# Fitting a nanobody to an acidic helix

How does a binder grip a surface where oily side chains sit among negative charges? It has to cover the first without stripping water from the second and leaving them unpaired. That is the problem posed by this autophagy-related protein from the Pentapetalae, a group of flowering plants. Every structure and binding outcome here is a computational prediction, and none comes from an assay.

Target sequence: MGKAKSFKDEFTFEQRLDEATDMLAKYPDRVPVIAEKYSRTDLPVLEKKKFLVPKDMSVGHFIHILSGRLRLAPGKALFVFVKDTLPQTSCLLNSVYETYKDEDGFLYMCYSSEKTFGGVATVL

Starting nanobody: QLQLVESGGGLVQAGGSLRLSCTASGSVYVMGWFRQGPGKEREFVAYIQWRTGTTYYADSVKGRFTISRDNAKNTLYLQMNSLKSEDTAVYYCAAFALYGRRGFVWGKGTRVTVSS

Predicted structure:
């Protein structure tokens, strides 16, 4: 079973910074997001991991979009983590982006079918 | 076409300081510094968002290097203090133009050699 390369393994810092900068300059009301599968989850791998998300979209709305892209059955759990933290679904993407964005300009998210990340429960 | 002119490279003793400059020929959205050491891949050093002045640094240079800008001169600076032999590299100025062609434009580079 081959492992898909992460976005950071596939592209250099300068390539990632170049692309995120281009996206932010071209679409000032959106934020660039990378969503990748948590390695231990049973969820499918997204065909496309790059998203250009409206700043005023809620985390909950974005999770709904991801569920559709993953073609998950109704009721299948989907959680999105940012730096081992589960953001509140009412938070706007811009707030999450400004707090957790990487130096390369992308916001990195990890999706899982379970609320625990790396075996440690996230406490709100 | 955005043009970048670097200066300020040279030979310096370990523990010393050096200041790099880069002048851009047009309006920029982001400017920064990358470096390539002998036998290594080019790596990020620091960048600044031109409008806000917000700065970002690679972990390897935090606390030692300071990136800054002079809007009136359209010039980017890198103040390098407490230099180490590991800082020996060709330093490249890079800029993202505010208007026109997208993508980072690169300077020709300026050589920095840190001797022990």
């Amino acid at each position: 079973m081959g492992k898909a390369k992460s976005f950071k393994d596939e592209f250099t810092f300068e390539q990632r910074l170049d692309e995120a900068t281009d996206m932010l300059a071209k679409y000032p009301d959106r934020v660039p997001v990378i969503a990748e599968k948590y390695s231990r989850t049973d969820l499918p791998v997204l065909e496309k991991k790059k998203f250009l998300v409206p700043k005023d979209m809620s985390v909950g709305h974005f999770i709904h979009i991801l569920s559709g892209r993953l073609r998950l059955a109704p009721g299948k759990a989907l959680f999105v983590f940012v730096k081992d933290t589960l953001p509140q679904t009412s938070c706007l993407l811009n707030s999450v982006y400004e707090t957790y964005k990487d130096e390369d300009g992308f916001l990195y998210m990890c999706y899982s079918s379970e609320k625990t990340f790396g075996g440690v429960a996230t406490v709100l | 076409q955005l043009q970048l002119v670097e200066s300020g490279g040279g030979l310096v003793q370990a523990g010393g300081s050096l200041r790099l400059s880069c002048t851009a020929s047009g309006s920029v959205y982001v400017m920064g510094w990358f470096r390539q050491g002998p036998g290594k891949e080019r790596e990020f050093v620091a960048y600044i968002q031109w409008r806000t002045g917000t700065t970002y640094y690679a972990d390897s240079v935090k606390g030692r290097f300071t990136i800054s800008r002079d809007n009136a001169k359209n010039t980017l600076y890198l103040q390098m203090n407490s230099l180490k032999s590991e800082d020996t590299a060709v330093y490249y100025c890079a800029a993202f133009a505010l208007y026109g062609r997208r993508g980072f434009v690169w300077g020709k580079g300026t050589r920095v050699t840190v001797s022990s």

Numbering is sequential along each chain and follows no antibody scheme. The target's site is a helix bearing F13, E14, L17, D18, E19, T21 and D22, plus loop residues K101 and E103. Each design is made from, and compared with, the current lead, which is initially the starting nanobody.

## Around the target's T21 and D22

Would R102S bind more weakly than the current lead, or more strongly? Far more weakly, the prediction says. The binder's R102 rests against target D22 and forms a salt bridge with it. Serine is short and uncharged, and with it no reliable binding pose emerges, which suggests that arginine's reach or charge matters here.

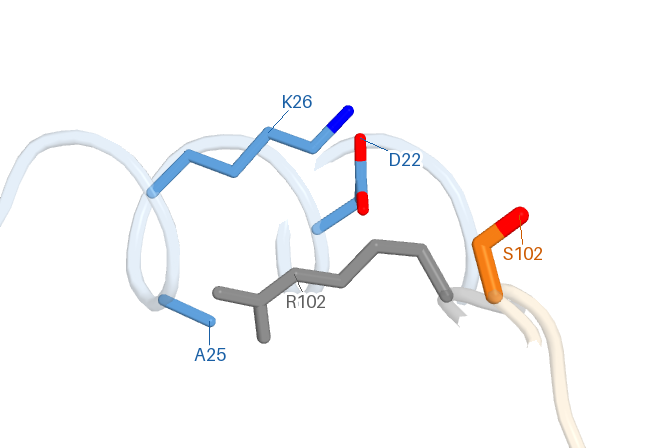
R102S near target D22, A25 and K26, with the old side chain gray, the new one orange and target residues blue. Dashes in these pictures mark polar contacts in a single prediction; the text counts only contacts that most of the models share.

Were the binder to carry Y29D+V30L+R51K, how would it fare? Far worse, as modelled, with no dependable pose. In the current lead, Y29 lies against target T21 and A25, V30 grazes T21, and R51 has no steady partner. Aspartate may be unwelcome near an acidic helix, but the three effects cannot be separated.

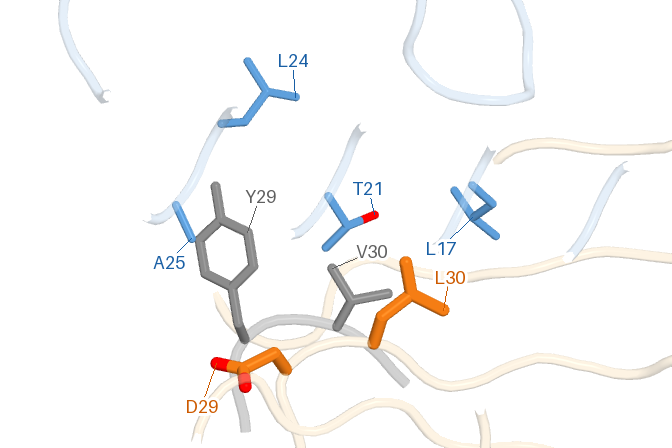
Y29D and V30L near target L17, T21, L24 and A25.

True or false: would Y29L+Y56S+F96I outperform the current lead? False, a tie is predicted. The binder's L29 keeps target T21 but loses A25, I96 trades D22 for D18, and position 56 brushes target E103 instead of K101. Binder R102 gains salt bridges to D18 and E19, while the backbone hydrogen bond to D18 passes from binder F104 to G103. Gains and losses may cancel, and the edits are not kept.

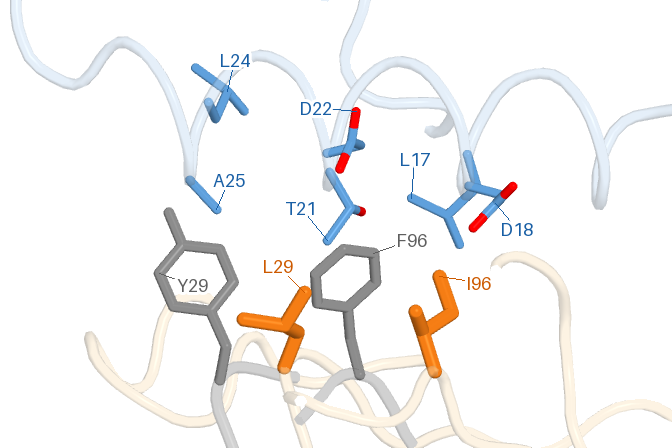
F96I and Y29L near target D18, T21, D22 and A25.

Would Y29D+R51K weaken binding or strengthen it? It is expected to weaken it greatly. Again no convincing complex forms, so the earlier failure does not require V30L. Since binder Y29 touches the target and R51 has no steady contact, Y29D is the likelier cause.

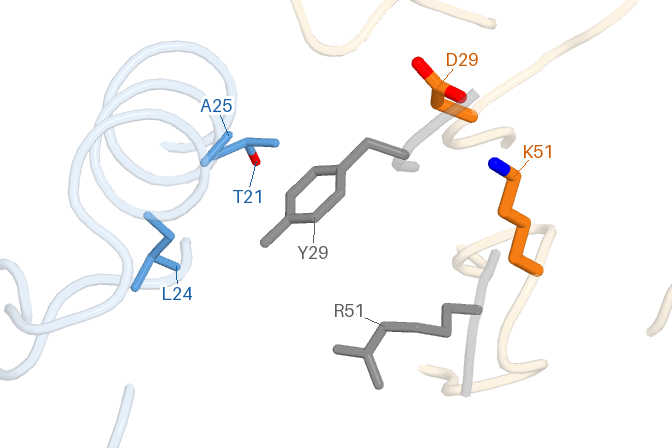
Y29D and R51K with target T21, L24 and A25.

How would a binder carrying V30L+F96R fare? Far better, by prediction, and it becomes the current lead. Where binder V30 only grazed target T21, the longer L30 settles against L17. Binder F96 lay against T21 and D22, whereas R96 forms salt bridges with D18 and D22 and a hydrogen bond to the D18 backbone. Elsewhere, binder K62 pairs with target E103 and binder R102 with D18, although F104 loses its backbone hydrogen bond. Both edits make chemical sense, putting hydrocarbon against hydrocarbon and a positive charge among acids, so neither can claim the gain alone.

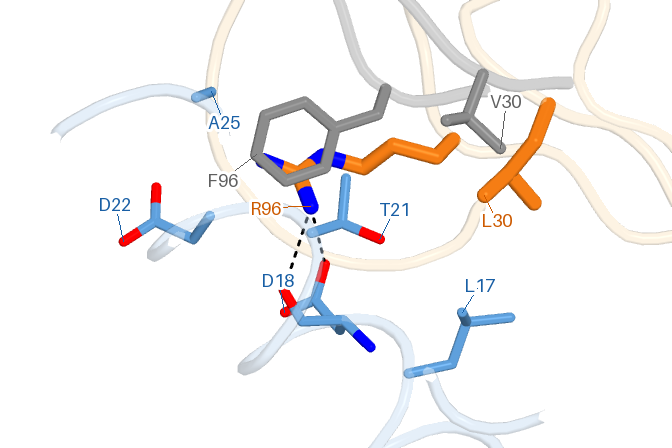
F96R and V30L near target L17, D18, T21 and D22.

## Along the helix, from F13 to D22

Is it true that Y29F+G103E+F104Y would beat the current lead? No, it is predicted to fall far behind, with no settled pose. The binder's G103 backbone hydrogen-bonds to target D18, F104 covers E14, L17 and D18, and Y29 meets T21. Glutamate beside D18 could be repelled, though adding or removing a ring hydroxyl may also cost something.

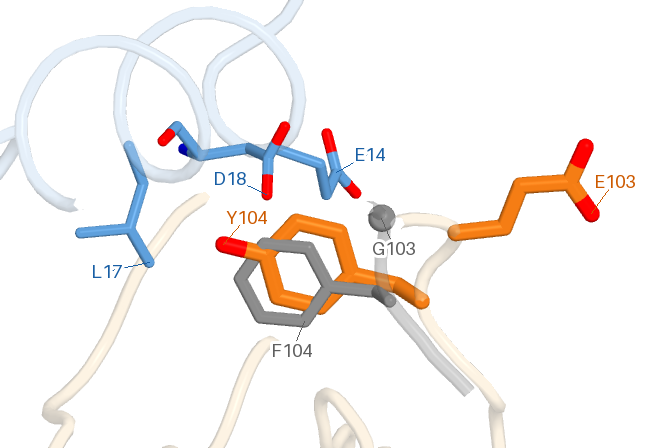
F104Y and G103E near target E14, L17 and D18.

Would Y47W+R96Y bind more loosely or more tightly? Much more loosely, as computed, and its placement is uncertain. Tyrosine cannot replace binder R96's salt bridges. Bulky tryptophan may also fit poorly where binder Y47 nestles against target F13 and L17 and hydrogen-bonds to the E103 backbone.

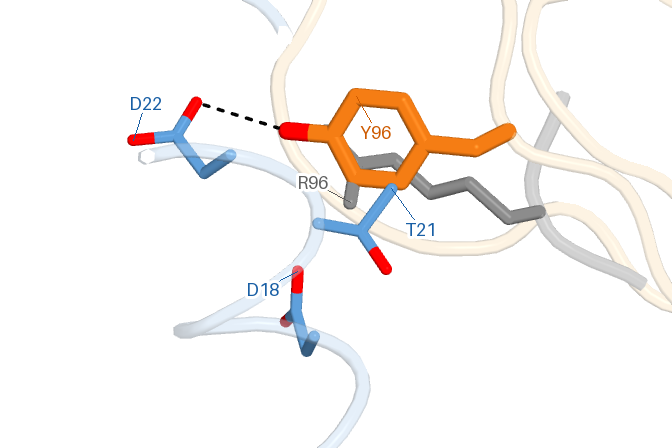
R96Y near target D18, T21 and D22.

With V28I+R102Y, how would the binder do? Likely worse than the current lead. Binder position 28 has no steady contact before or after. R102, however, forms salt bridges with target D18, E19 and D22, while tyrosine merely skims D18. The lost charge pairing is the natural explanation.

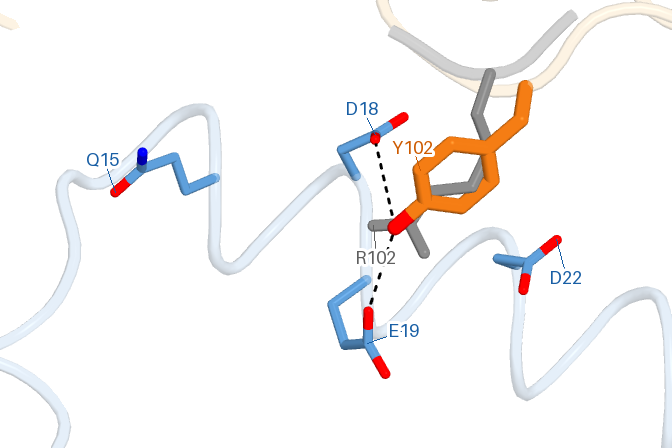
R102Y near target Q15, D18, E19 and D22.

True or false: would R102K+F104H come out ahead? False, it is modelled as far worse and finds no clear pose. Lysine keeps the charge but lacks arginine's broad head for engaging several acids. Histidine is more polar than phenylalanine and may cover target L17 poorly. Either edit could be responsible.

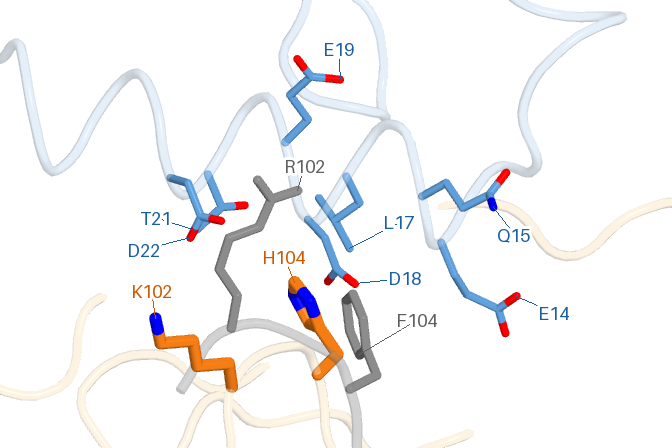
F104H and R102K near target E14, L17, D18, E19 and D22.

Would Y29Q+Y47W+F104M be a weaker binder or a stronger one? Far weaker, in the prediction, with no trustworthy pose. Three of the binder's rings change together, putting contacts at risk from target F13 to T21. This design shares Y47W with an earlier loser, but neither isolates it.

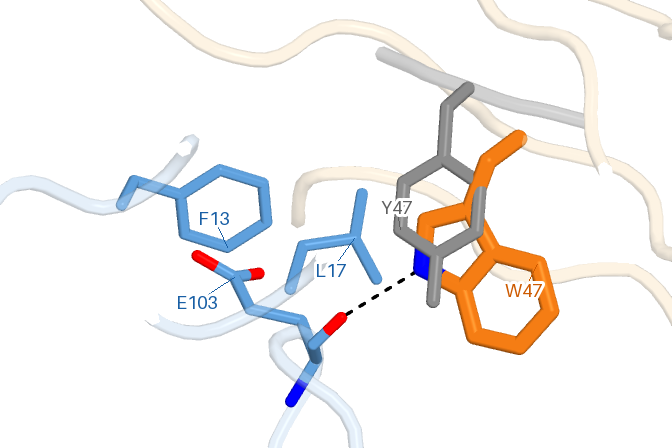
Y47W near target F13, L17 and E103.

## The target's loop and the neighboring helix

Were the binder to carry Y56N alone, how would it fare? Likely worse. In the current lead, Y56 leans on target E103, which the shorter asparagine hardly reaches. The ring seems useful once it makes this contact. In the starting design it only skimmed the loop, which may be why Y56S could be part of a tie.

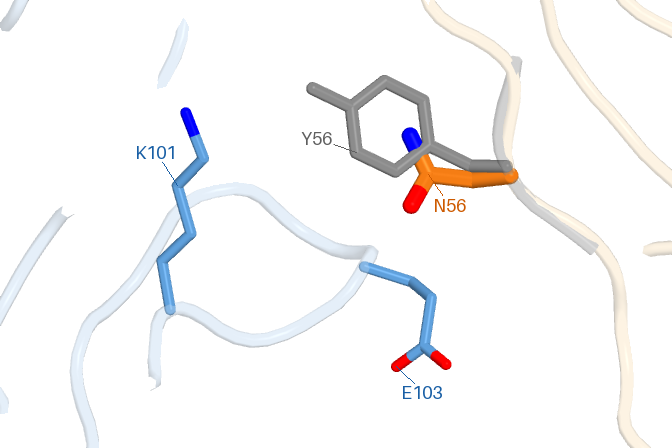
Y56N near target K101 and E103.

True or false: would Y29Q+L30I+R102Y outperform the current lead? True, it is predicted to bind better, and all three edits carry forward. The contacts do not explain why. Binder Q29 loosens its contact with target T21, I30 stays against L17, Y102 gives up three salt bridges, and R96 loses its hydrogen bond to the D18 backbone. Because R102Y featured in a losing design, the benefit plausibly comes from position 29, position 30 or both.

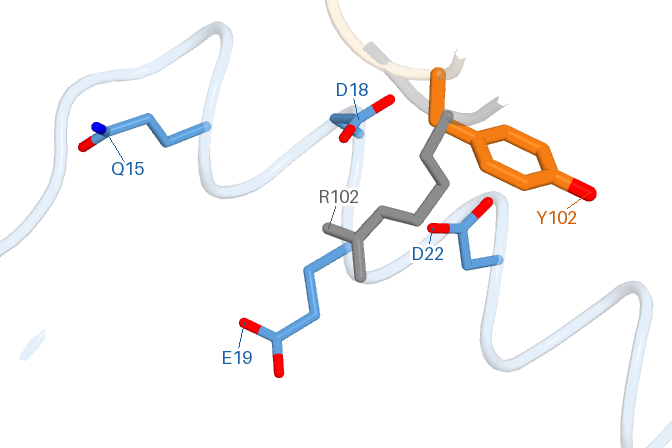
R102Y beside target Q15, D18, E19 and D22.

Would Y47T lower affinity or raise it? The prediction is a steep drop, with no reliable pose. Threonine retains a hydroxyl, but it is probably too short to cover target F13 and L17 while reaching the E103 backbone, as the binder's tyrosine does.

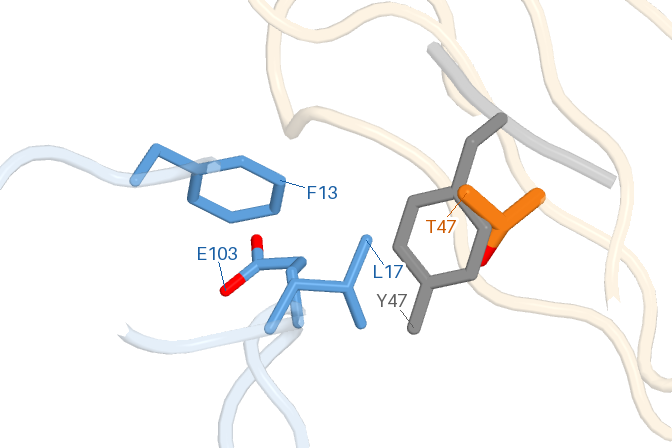
Y47T near target F13, L17 and E103.

How would the binder fare with Q29L+I30L+F104L? Far worse, as modelled. Binder L29 meets target T21 and A25, L30 adds T21, and Y102 gains a hydrogen bond to K26. Yet L104 keeps only target E14, losing L17 and D18, and binder Y47 slips off F13. New contacts at one end of the site apparently cannot repay losses at its center.

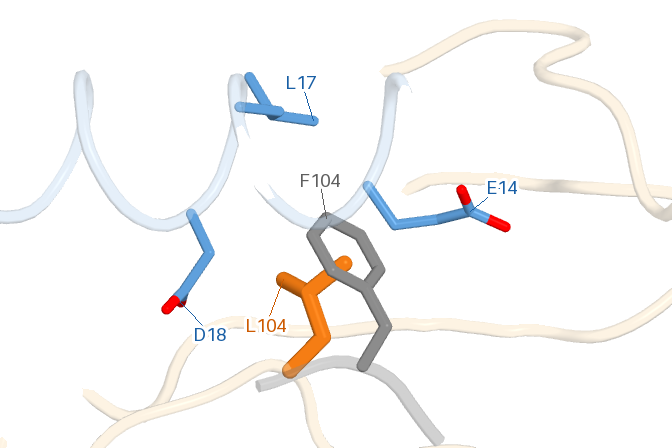
F104L near target E14, L17 and D18.

Is it true that Y47M would improve on the current lead? No, it is computed to be far worse, with no well-defined complex. Methionine is hydrophobic but has neither a flat ring nor a hydroxyl. Together with Y47T, this suggests that the spot between target F13, L17 and E103 needs more than an oily or a hydroxyl-bearing side chain alone.

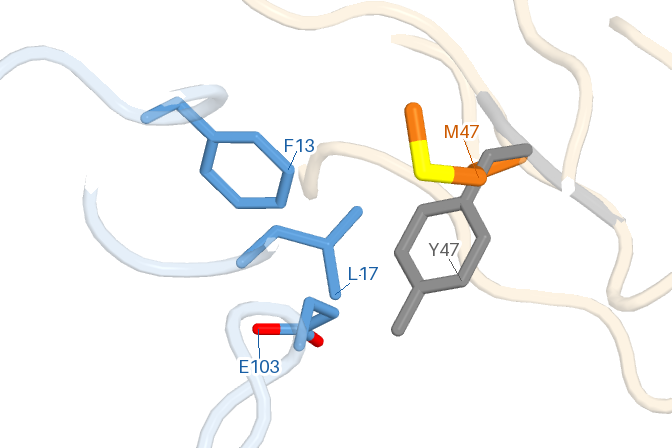
Y47M laid onto the earlier design's pose, near target F13, L17 and E103.

## Around the target's L17 and D18

Would I30L+F104L bind more weakly or more strongly? Far more weakly, by prediction, so the earlier loss does not need Q29L. Binder L30 again touches target L17 and T21, and L104 again retains only E14. Leucine at 30 served in a previous lead, so suspicion falls mainly on the missing phenylalanine ring, though I30L may contribute.

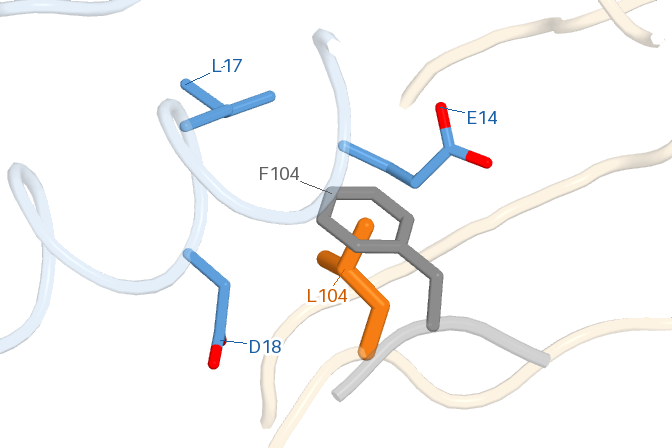
F104L beside target E14, L17 and D18.

Were the binder to carry Y47W+R96Y+G103R, how would it do? Likely far worse, with no credible pose. The edits alter the ring against target F13 and L17, remove binder R96's salt bridges to D18 and D22, and enlarge the glycine whose backbone bonds to D18. An arginine at binder position 103 does not appear to make up for the other two changes.

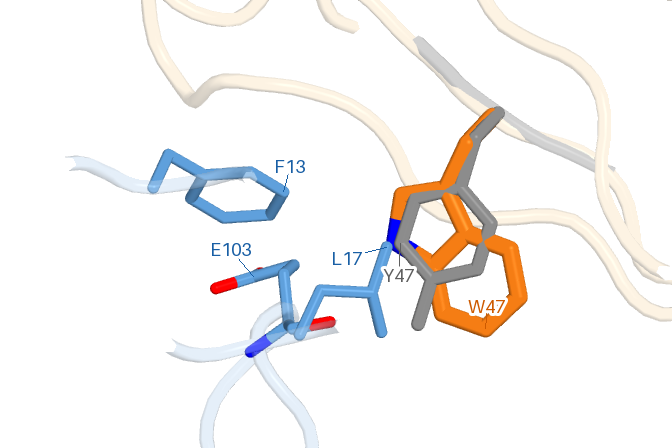
Y47W laid onto the earlier design's pose, near target F13, L17 and E103.

True or false: would Y102R beat the current lead? True, stronger binding is predicted, and the edit is kept. Tyrosine only grazes target D18, whereas arginine lies along D18 and D22 and forms salt bridges with both and with E19. Binder R96 gives up its own bridge to D22, seemingly a price worth paying. This single edit also shows that the earlier winning trio carried a costly passenger in R102Y.

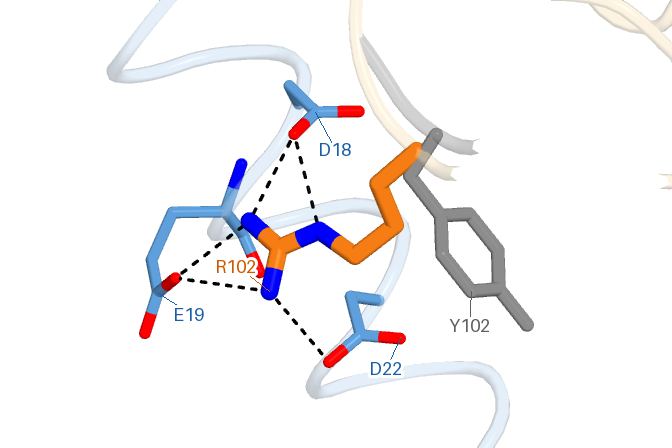
Y102R near target D18, E19 and D22.

Would Q29L+R96E+G103R bind more loosely or more tightly? Far more loosely, as computed, and without a dependable pose. Binder R96 pairs with target D18 and rests on T21, so glutamate there probably turns attraction into repulsion. Replacing binder G103 may also disturb its backbone bond to D18, while Q29 has only a faint contact with T21 to lose.

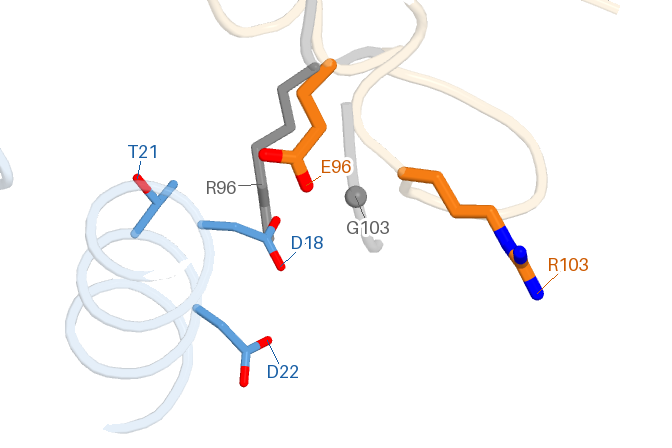
G103R and R96E laid onto the earlier design's pose, near target D18, T21 and D22.

## The whole interface

The best design overall is the starting nanobody with Y29Q+V30I+F96R. It is predicted to bind far better than the start, and its interface is modelled with confidence.

Final sequence: QLQLVESGGGLVQAGGSLRLSCTASGSVQIMGWFRQGPGKEREFVAYIQWRTGTTYYADSVKGRFTISRDNAKNTLYLQMNSLKSEDTAVYYCAARALYGRRGFVWGKGTRVTVSS

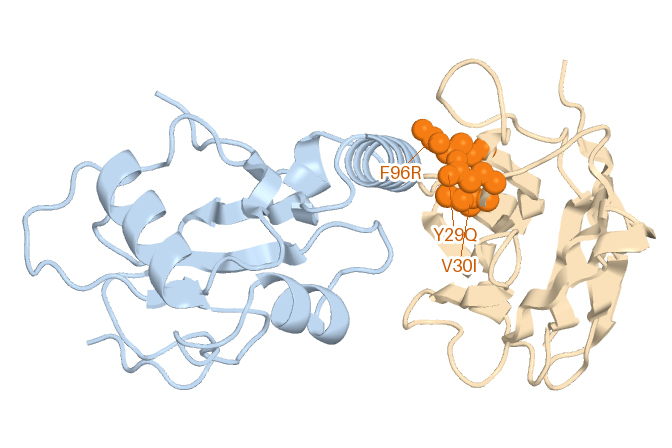
The final complex, with the target pale blue, the binder pale orange and the side chains that differ from the start as orange spheres.

The predictions favor arginines facing the target's acids. Binder R102 engages D18, E19 and D22, and beats both serine and tyrosine in single edits. Binder R96 pairs with D18 and rests on T21, though its support comes only from combined edits.

They also favor broad cover for target F13, E14 and L17. The binder supplies tyrosine at 47, phenylalanine at 104 and a branched hydrophobic residue at 30, isoleucine in the best design. Its F34, F44 and W106 add further rings, and R42 and K62 form salt bridges with target E14 and E103 respectively, but these five are untested. Binder Y56 is preferred to asparagine against the target's loop, while position 29 can do without a ring.

On these predictions, the things to avoid are shrinking the binder's rings at 47 and 104 and removing its arginines at 96 and 102. Every design with an acid at 29, 96 or 103, or with any replacement of G103, also fares far worse, although always alongside other edits. This target appears to want rings over its oily patch, a backbone close to D18, and long, positively charged side chains among its acids.